# Mutating a minibinder against flagellar protein FlbD

The target is flagellar protein FlbD from Eubacteriales, or possibly one domain of it.

Target sequence: MIYVTRLKGTEFAINSDLIEIMEETPDTVITLTGGNKYVVSESIEVLIERIAEFRRRCRQICKVEEQQNL

Starting binder sequence: SPRVRLILPAKNKRVARRYLAQLREKGGAMAANPEAYAEMYRRMGMSEEFIQLVRDAAQLYRDYEAGRISDIDAAFEMLSIMYKMKKMMS

In silico complex, binder last:
């Protein structure tokens, strides 16, 4: 999950694994699996970094679980 | 019509393979000669931030080849690196 911001300033969470497409026109439009679209204030660069950071954290959790034979 | 359009690798294996091919080609070259690439980009006037991205790509390649990172995670990391480099070069 990553947090994103609507143009009016309201934050909400998106499952980043469901994101298929990101476009700047010039606002950022996120398209999810199933075709739902959201307009957000963050740039694609910021969103890519948030997704990458989230996935790094998930890898660290999975690494700990493997060591504990979970 | 959009200025930028990205298809993300989590739901598209073809897109993931494209980023992994870029990682093997460019990351592999950088991993083999990282200081030569750092010096080359420095002479071109690229920032130390850009040069750190070159080192990041080299390290990502080593992690990927060692099996320390999955295909999808490596594709996302390579997408992030390439997007940042592109922004700095434009």
């Amino acid at each position: 999950m990553i947090y994103v911001t609507r143009l009016k300033g309201t934050e909400f969470a998106i499952n980043s694994d469901l994101i298929e497409i990101m476009e700047e026109t010039p606002d950022t439009v996120i398209t999810l699996t199933g075709g739902n679209k959201y307009v957000v204030s963050e740039s694609i660069e910021v969103l890519i970094e948030r997704i990458a950071e989230f996935r790094r954290r998930c890898r660290q959790i999975c690494k700990v679980e493997e060591q504990q034979n979970l | 019509s959009p200025r930028v359009r990205l298809i993300l690798p989590a739901k598209n294996k073809r897109v993931a393979r494209r980023y992994l091919a870029q990682l093997r080609e460019k990351g592999g070259a950088m991993a083999a000669n990282p200081e030569a690439y750092a010096e080359m980009y420095r002479r071109m006037g690229m920032s130390e931030e850009f040069i750190q991205l070159v080192r990041d790509a080299a390290q990502l390649y080593r992690d990927y080849e060692a099996g320390r990172i999955s295909d999808i995670d490596a594709a996302f990391e390579m997408l992030s690196i390439m997007y940042k480099m592109k922004k700095m070069m434009s």

All structures and outcomes here are computed rather than measured, so read every effect on binding as a prediction.

## Round 1: Ile7Pro

Ile7, in the binder's first strand, only grazes the target's Glu20 and Ile21. What is the expected outcome of Ile7Pro relative to the starting design?

Binding is likely comparable, and the starting design remains the running best. Pro7 makes no lasting contact with the target, and the pose shifts: the binder's Arg3 and Val4 lose their backbone hydrogen bonds to target Glu24, while its Pro2 gains one. The rearranged contacts may roughly make up for those lost.

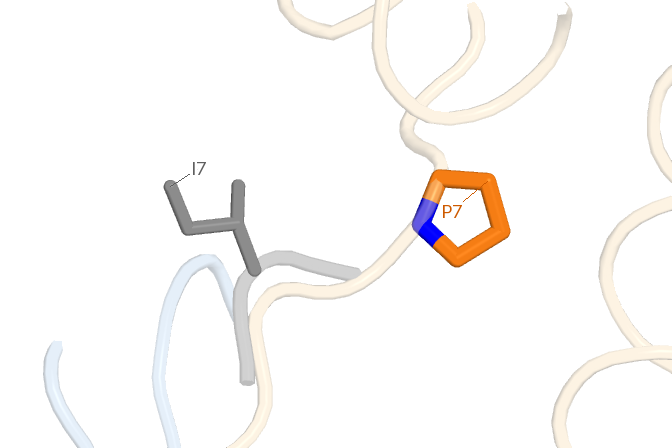
Ile7Pro, with the old binder laid onto the new pose, the old side chain gray and the new one orange; target residues, blue in close-ups, are too distant to be drawn here. Dashes in these pictures mark polar contacts in a single prediction; a bond that most other predictions lack is treated as absent in the text.

## Round 2: Phe76Leu and Glu77Asp

In the binder's fourth helix, Phe76 rests against target Ile51 and Arg55, while Glu77 lies against target Arg56 and forms salt bridges with it and Arg59. Do Phe76Leu and Glu77Asp together affect binding?

They seem to: predicted binding weakens, and neither is kept. Leu76 retains both partners and adds target Ala52. Asp77 keeps the salt bridges but loses the packing against Arg56, and binder Ile69 leaves target Arg59. The shorter acid may fit these arginines less well, though this round cannot separate the two mutations.

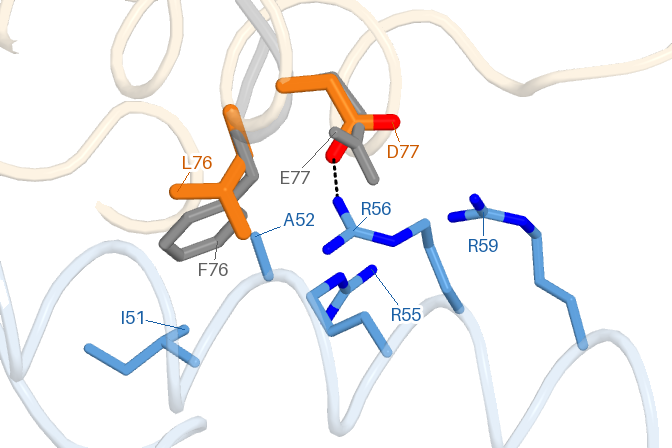
Phe76Leu and Glu77Asp, with target Ile51, Ala52, Arg55, Arg56 and Arg59.

## Round 3: Pro2Val

Pro2, in the binder's opening loop, touches target Glu23 and Thr25. True or false: Pro2Val makes a weaker binder?

False; predicted binding barely shifts, and the running best stands. Val2 touches the same two residues, which suggests that another small nonpolar side chain can do the job of the proline ring.

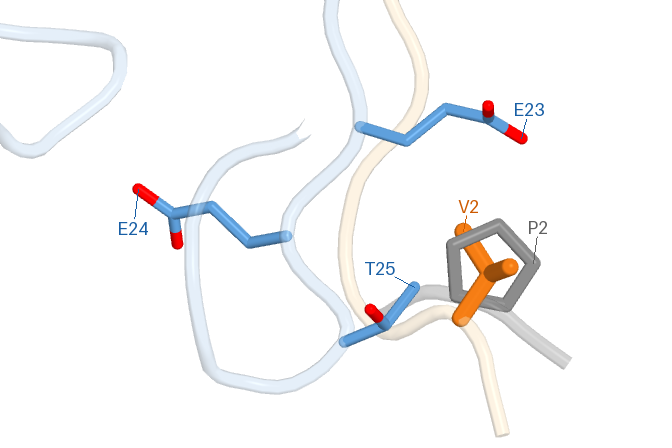
Pro2Val beside target Glu23, Glu24 and Thr25.

## Round 4: Leu6Ser and Ile72Ala

The binder's strand residue Leu6 shares a backbone hydrogen bond with target Met22 and nestles against target Ile44 and Ile48. Ile72, in the binder's fourth helix, only brushes target Arg55. Is binding up, down or flat after Leu6Ser and Ile72Ala?

Far down, by prediction, and both are dropped. Ser6 loses the hydrogen bond and both isoleucine contacts, leaving just a faint touch on target Glu20. Ala72 is as marginal as the residue it replaces. Position 6 is therefore the likelier cause, since a small polar serine is a poor match for a hydrophobic patch.

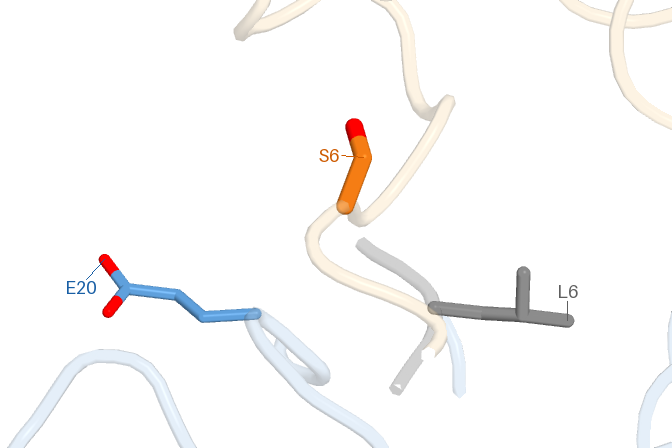
Leu6Ser near target Glu20, with the old binder laid onto the new pose.

## Round 5: Ser80Leu

Ser80, in the binder's fourth helix, forms a hydrogen bond with target Glu49. Is Ser80Leu likely to strengthen binding?

Yes, binding is predicted to improve, and Ser80Leu joins the running best. Leu80 gives up the hydrogen bond and settles against target Ile48 and Glu49, and binder Lys84 also gains packing against that glutamate. Covering nonpolar surface is probably worth more here than the serine's bond, and leucine generally suits a helix better.

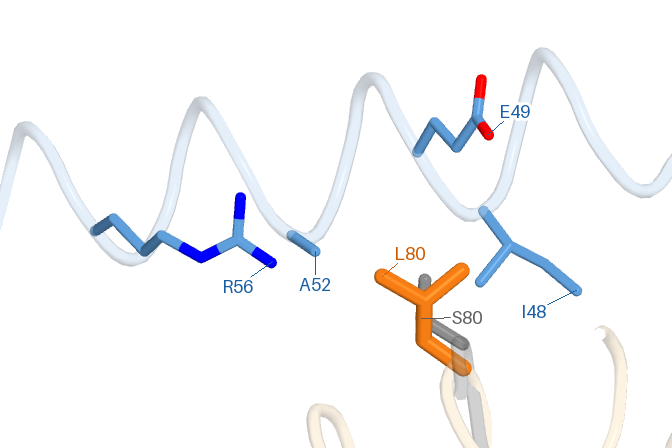
Ser80Leu among target Ile48, Glu49, Ala52 and Arg56.

## Round 6: Ile72Tyr

The binder's helical Ile72 makes only glancing contact with target Arg55. Is the Ile72Tyr variant better, worse or the same as the running best?

Worse, in the prediction, so isoleucine stays. Tyr72 does lie against Arg55, while binder Lys11 loses its contact with target Asp17. These changes do not clearly explain the decline, but they show that an added contact need not help.

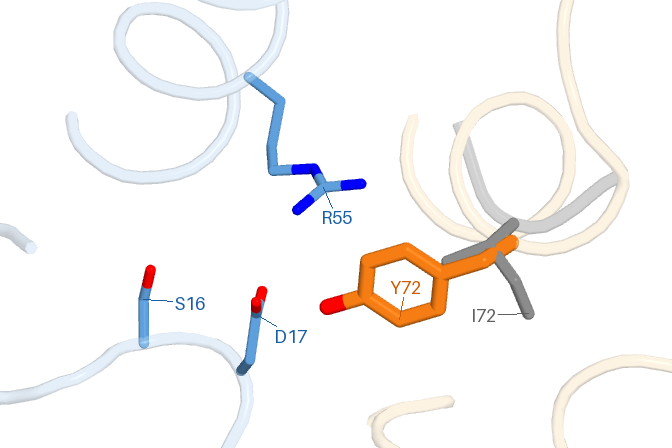
Ile72Tyr with target Ser16, Asp17 and Arg55.

## Round 7: Arg3Asn

In the running best, the binder's loop residue Arg3 just skims target Glu24 and Thr25. How is Arg3Asn expected to compare?

Predicted binding is comparable, and the mutation is not carried forward. Asn3 makes a backbone hydrogen bond with Glu24. Such a bond needs no particular side chain, and it may count for little so near the end of the chain.

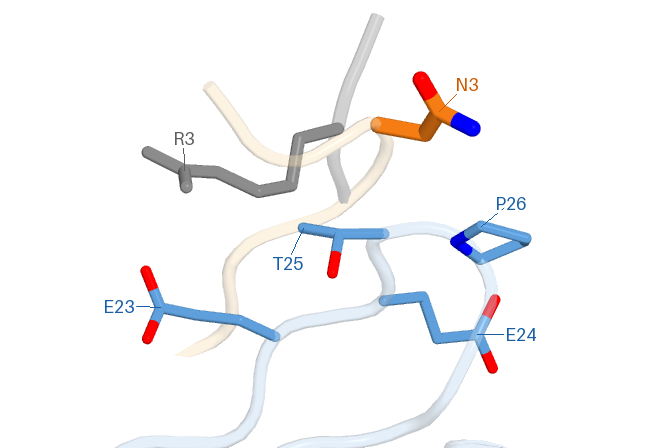
Arg3Asn alongside target Glu23, Glu24, Thr25 and Pro26.

## Round 8: Val4Ile and Leu8Gly

Val4, in the binder's strand, bonds to the backbone of target Glu24 and touches target Ile44. Leu8, in the loop that follows, bonds to the backbone of target Glu20 and lies against target Ile19, Glu20 and Met22. Do Val4Ile and Leu8Gly change how well the design binds?

They seem to: modelled binding weakens greatly, and both are discarded. Ile4 still touches Ile44, but its backbone bond moves to Met22. Gly8 loses all of leucine's contacts and merely grazes target Asp17, and binder Lys11 leaves target Asp17 and Leu18. The strand may have slipped out of register, through either mutation or both.

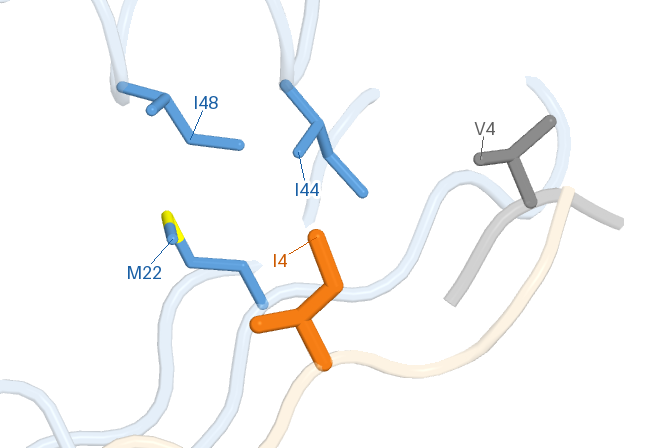
Val4Ile with target Met22, Ile44 and Ile48, the old binder laid onto the new pose.

## Round 9: Lys11Ser and Glu77Lys

The binder's loop residue Lys11 touches target Asp17 and Leu18, and its helical Glu77 forms salt bridges with target Arg56 and Arg59. True or false: Lys11Ser with Glu77Lys makes a weaker binder?

True, it is predicted to be much weaker, and neither is kept. Ser11 scarcely reaches target Arg55, and Lys77 finds no stable partner. The binder's Ile69 and Asp73 also lose their packing against target Arg59. A positive charge facing the arginines probably turns attraction into repulsion, although the loss of Lys11 may contribute.

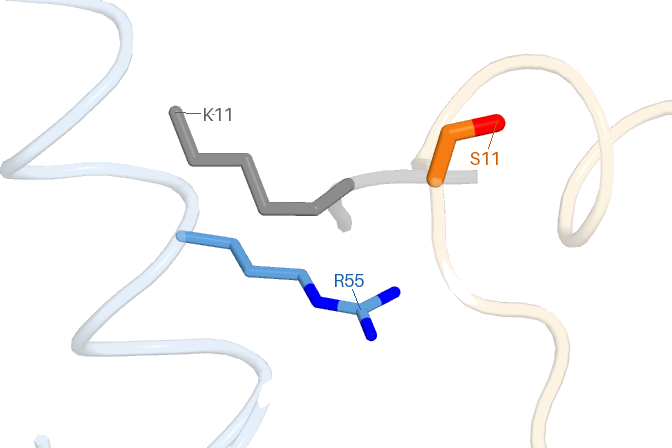
Lys11Ser near target Arg55, with the old binder laid onto the new pose.

## Round 10: Leu80Lys and Lys87Leu

Along the binder's fourth helix, Leu80 covers target Ile48 and Glu49, and Lys87 forms a salt bridge with target Glu45. Does binding go up, go down or stay flat after Leu80Lys and Lys87Leu?

Computed binding goes down, so the running best is unchanged. Lys80 still touches Ile48 and gains a salt bridge to Glu49, but it sits near the like charge of target Arg56. Leu87 touches Glu45 with no charge to offer it. Repulsion at one position and a lost salt bridge at the other could each be responsible.

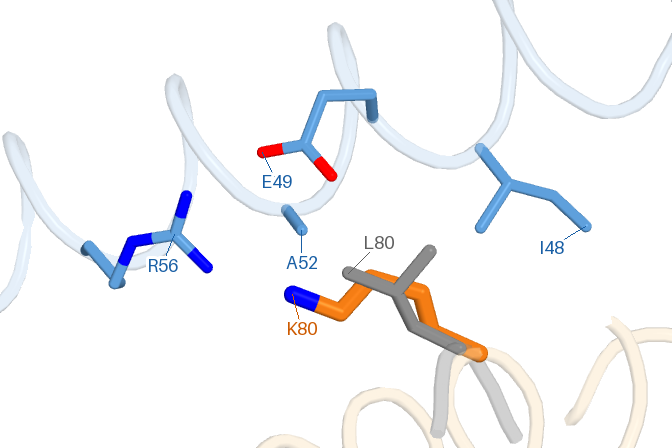
Leu80Lys among target Ile48, Glu49, Ala52 and Arg56.

## Round 11: Arg5Gln

Arg5, in the binder's strand, lies across target Ile21 and Glu23 and forms a salt bridge with the latter. Is Arg5Gln likely to strengthen binding?

No, it is predicted to weaken it, and arginine stays. Gln5 touches the same residues but replaces the salt bridge with a hydrogen bond, and binder Leu8 loses its packing against target Glu20. The positive charge thus appears to matter, as a neutral amide attracts glutamate less strongly.

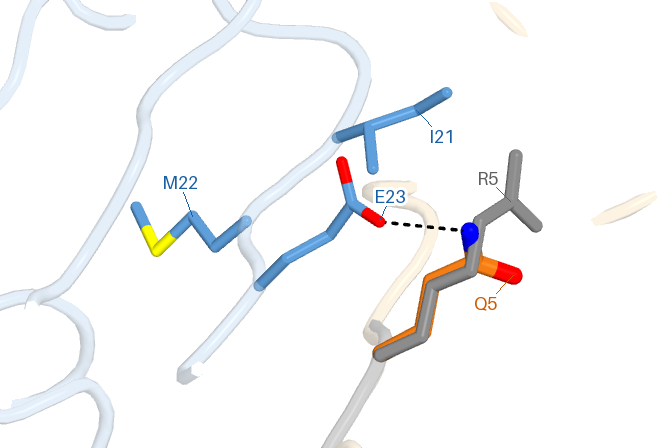
Arg5Gln across from target Ile21, Met22 and Glu23.

## Round 12: Phe76Ile

The binder's helical Phe76 presses against target Ile51 and Arg55. Does the Phe76Ile variant bind better than the running best, worse or the same?

Better, by prediction, and Phe76Ile is carried forward with Ser80Leu. Ile76 keeps both contacts and adds target Ala52, while binder Leu6 gains contact with target Ile44. The compact, branched side chain may fit the target helix more snugly. Leucine also reaches Ala52 in round 2, so that contact is no guarantee; either its shape or the accompanying Glu77Asp could explain the difference.

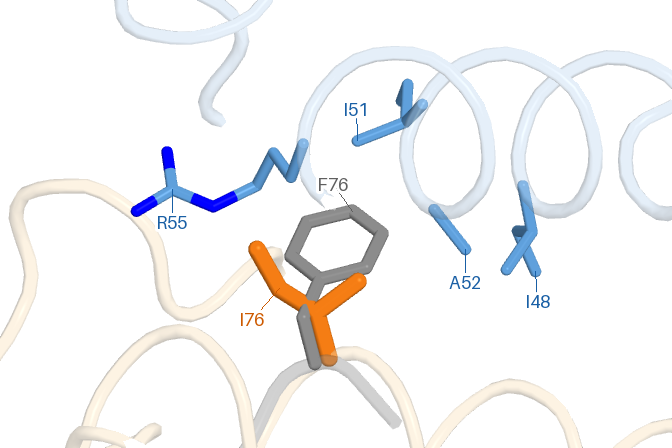
Phe76Ile with target Ile48, Ile51, Ala52 and Arg55.

## Round 13: Tyr83Phe

Tyr83, in the binder's fourth helix, sits over target Ile44, Glu45 and Ile48. What outcome is expected for Tyr83Phe relative to the running best?

Modelled binding is about equal, and tyrosine remains. Phe83 covers the same residues, suggesting that the ring does the work and the hydroxyl adds little.

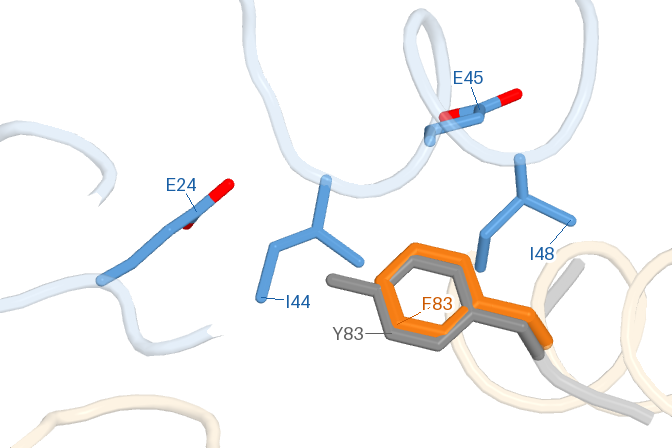
Tyr83Phe with target Glu24, Ile44, Glu45 and Ile48.

## Round 14: Leu8Gly

The binder's loop residue Leu8 rests on target Ile19, Glu20 and Met22, with a backbone bond to Glu20. Does Leu8Gly alone affect binding?

It seems to: predicted binding weakens, and the mutation is set aside. Gly8 only brushes target Asp17 and Ile19. Along the strand, binder Val4 loses its backbone bond to target Glu24, which binder Ser1 and Pro2 now engage, and binder Arg5 loses its salt bridge. Flexible and lacking a side chain, glycine probably fails to anchor this end of the strand.

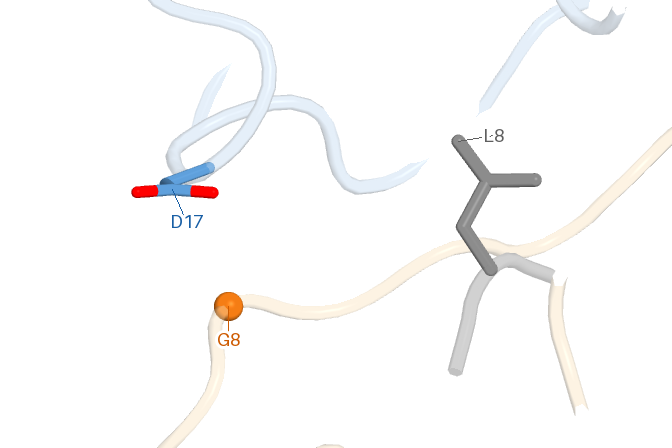
Leu8Gly near target Asp17, with the old binder laid onto the new pose.

## Round 15: Leu6Val and Leu8Asn

The binder's strand residue Leu6 bonds to the backbone of target Met22 and touches target Ile44. Its loop residue Leu8 contacts target Ile19, Glu20 and Met22. True or false: Leu6Val with Leu8Asn makes a weaker binder?

False, it is predicted to be stronger, and both enter the running best. Val6 keeps the backbone bond and the Ile44 contact, and now also packs against Met22. Asn8 retains the packing and backbone bond with Glu20 and adds hydrogen bonds to the backbone of target Ser16 and Ile19. A polar anchor may be replacing a hydrophobic one while valine takes over Met22, but neither mutation can be credited alone.

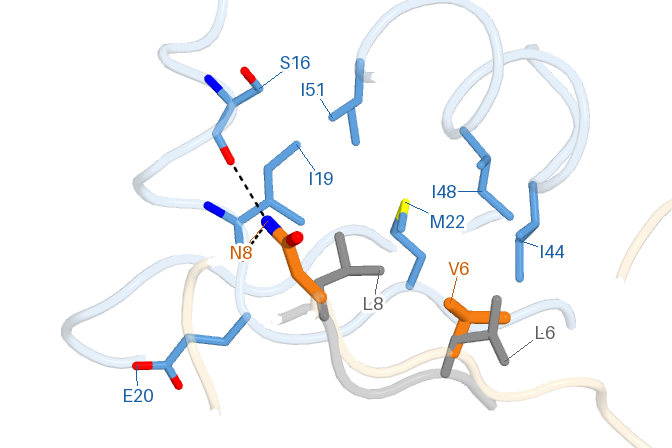
Leu6Val and Leu8Asn, with target residues including Ser16, Ile19, Glu20, Met22 and Ile44.

## Round 16: Ile69Val

Ile69, in a binder loop, leans on target Arg59. Is binding up, down or flat after Ile69Val?

Flat, as computed, and isoleucine stays. Val69 makes the same contact, so the extra carbon seems dispensable.

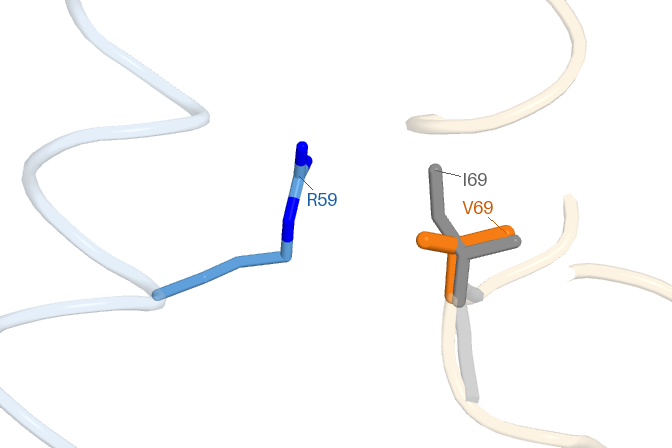
Ile69Val beside target Arg59.

## The design with Leu6Val, Leu8Asn, Phe76Ile and Ser80Leu

The best design overall comes from round 15 and carries these four mutations. It is predicted to bind far better than the starting design, and its interface is modelled with confidence.

Final binder sequence: SPRVRVINPAKNKRVARRYLAQLREKGGAMAANPEAYAEMYRRMGMSEEFIQLVRDAAQLYRDYEAGRISDIDAAIEMLLIMYKMKKMMS

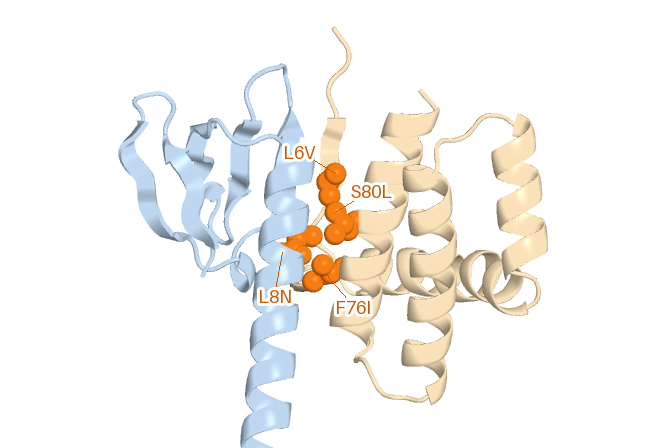
The whole final complex, with the target pale blue, the binder pale orange and the side chains that differ from the start as orange spheres.

## What does FlbD want from a binder?

The predictions favor a binder strand and adjoining loop whose backbone pairs, at positions 4, 6 and 8, with target Glu24, Met22 and Glu20. They favor a positive charge at position 5 facing target Glu23, a hydrophobic side chain at 6, and an anchoring side chain at 8. Valine at 6 with asparagine at 8 is the best combination tried.

On the binder's fourth helix, they favor a nonpolar face of Ile76, Leu79, Leu80 and an aromatic ring at 83, covering target Ile44, Ile48, Ile51 and Ala52. Complementary charges flank this face: binder Asp73 and Glu77 meet target Arg55, Arg56 and Arg59, while binder Lys84 and Lys87 meet target Glu49 and Glu45.

Binder positions 2, 3, 7 and 69 tolerate the substitutions tried. The predictions disfavor glutamine at 5, glycine at 8 and tyrosine at 72. On the less direct evidence of paired mutations, they also argue against serine at 6, a shortened acid or reversed charge at 77, and lysine at 80.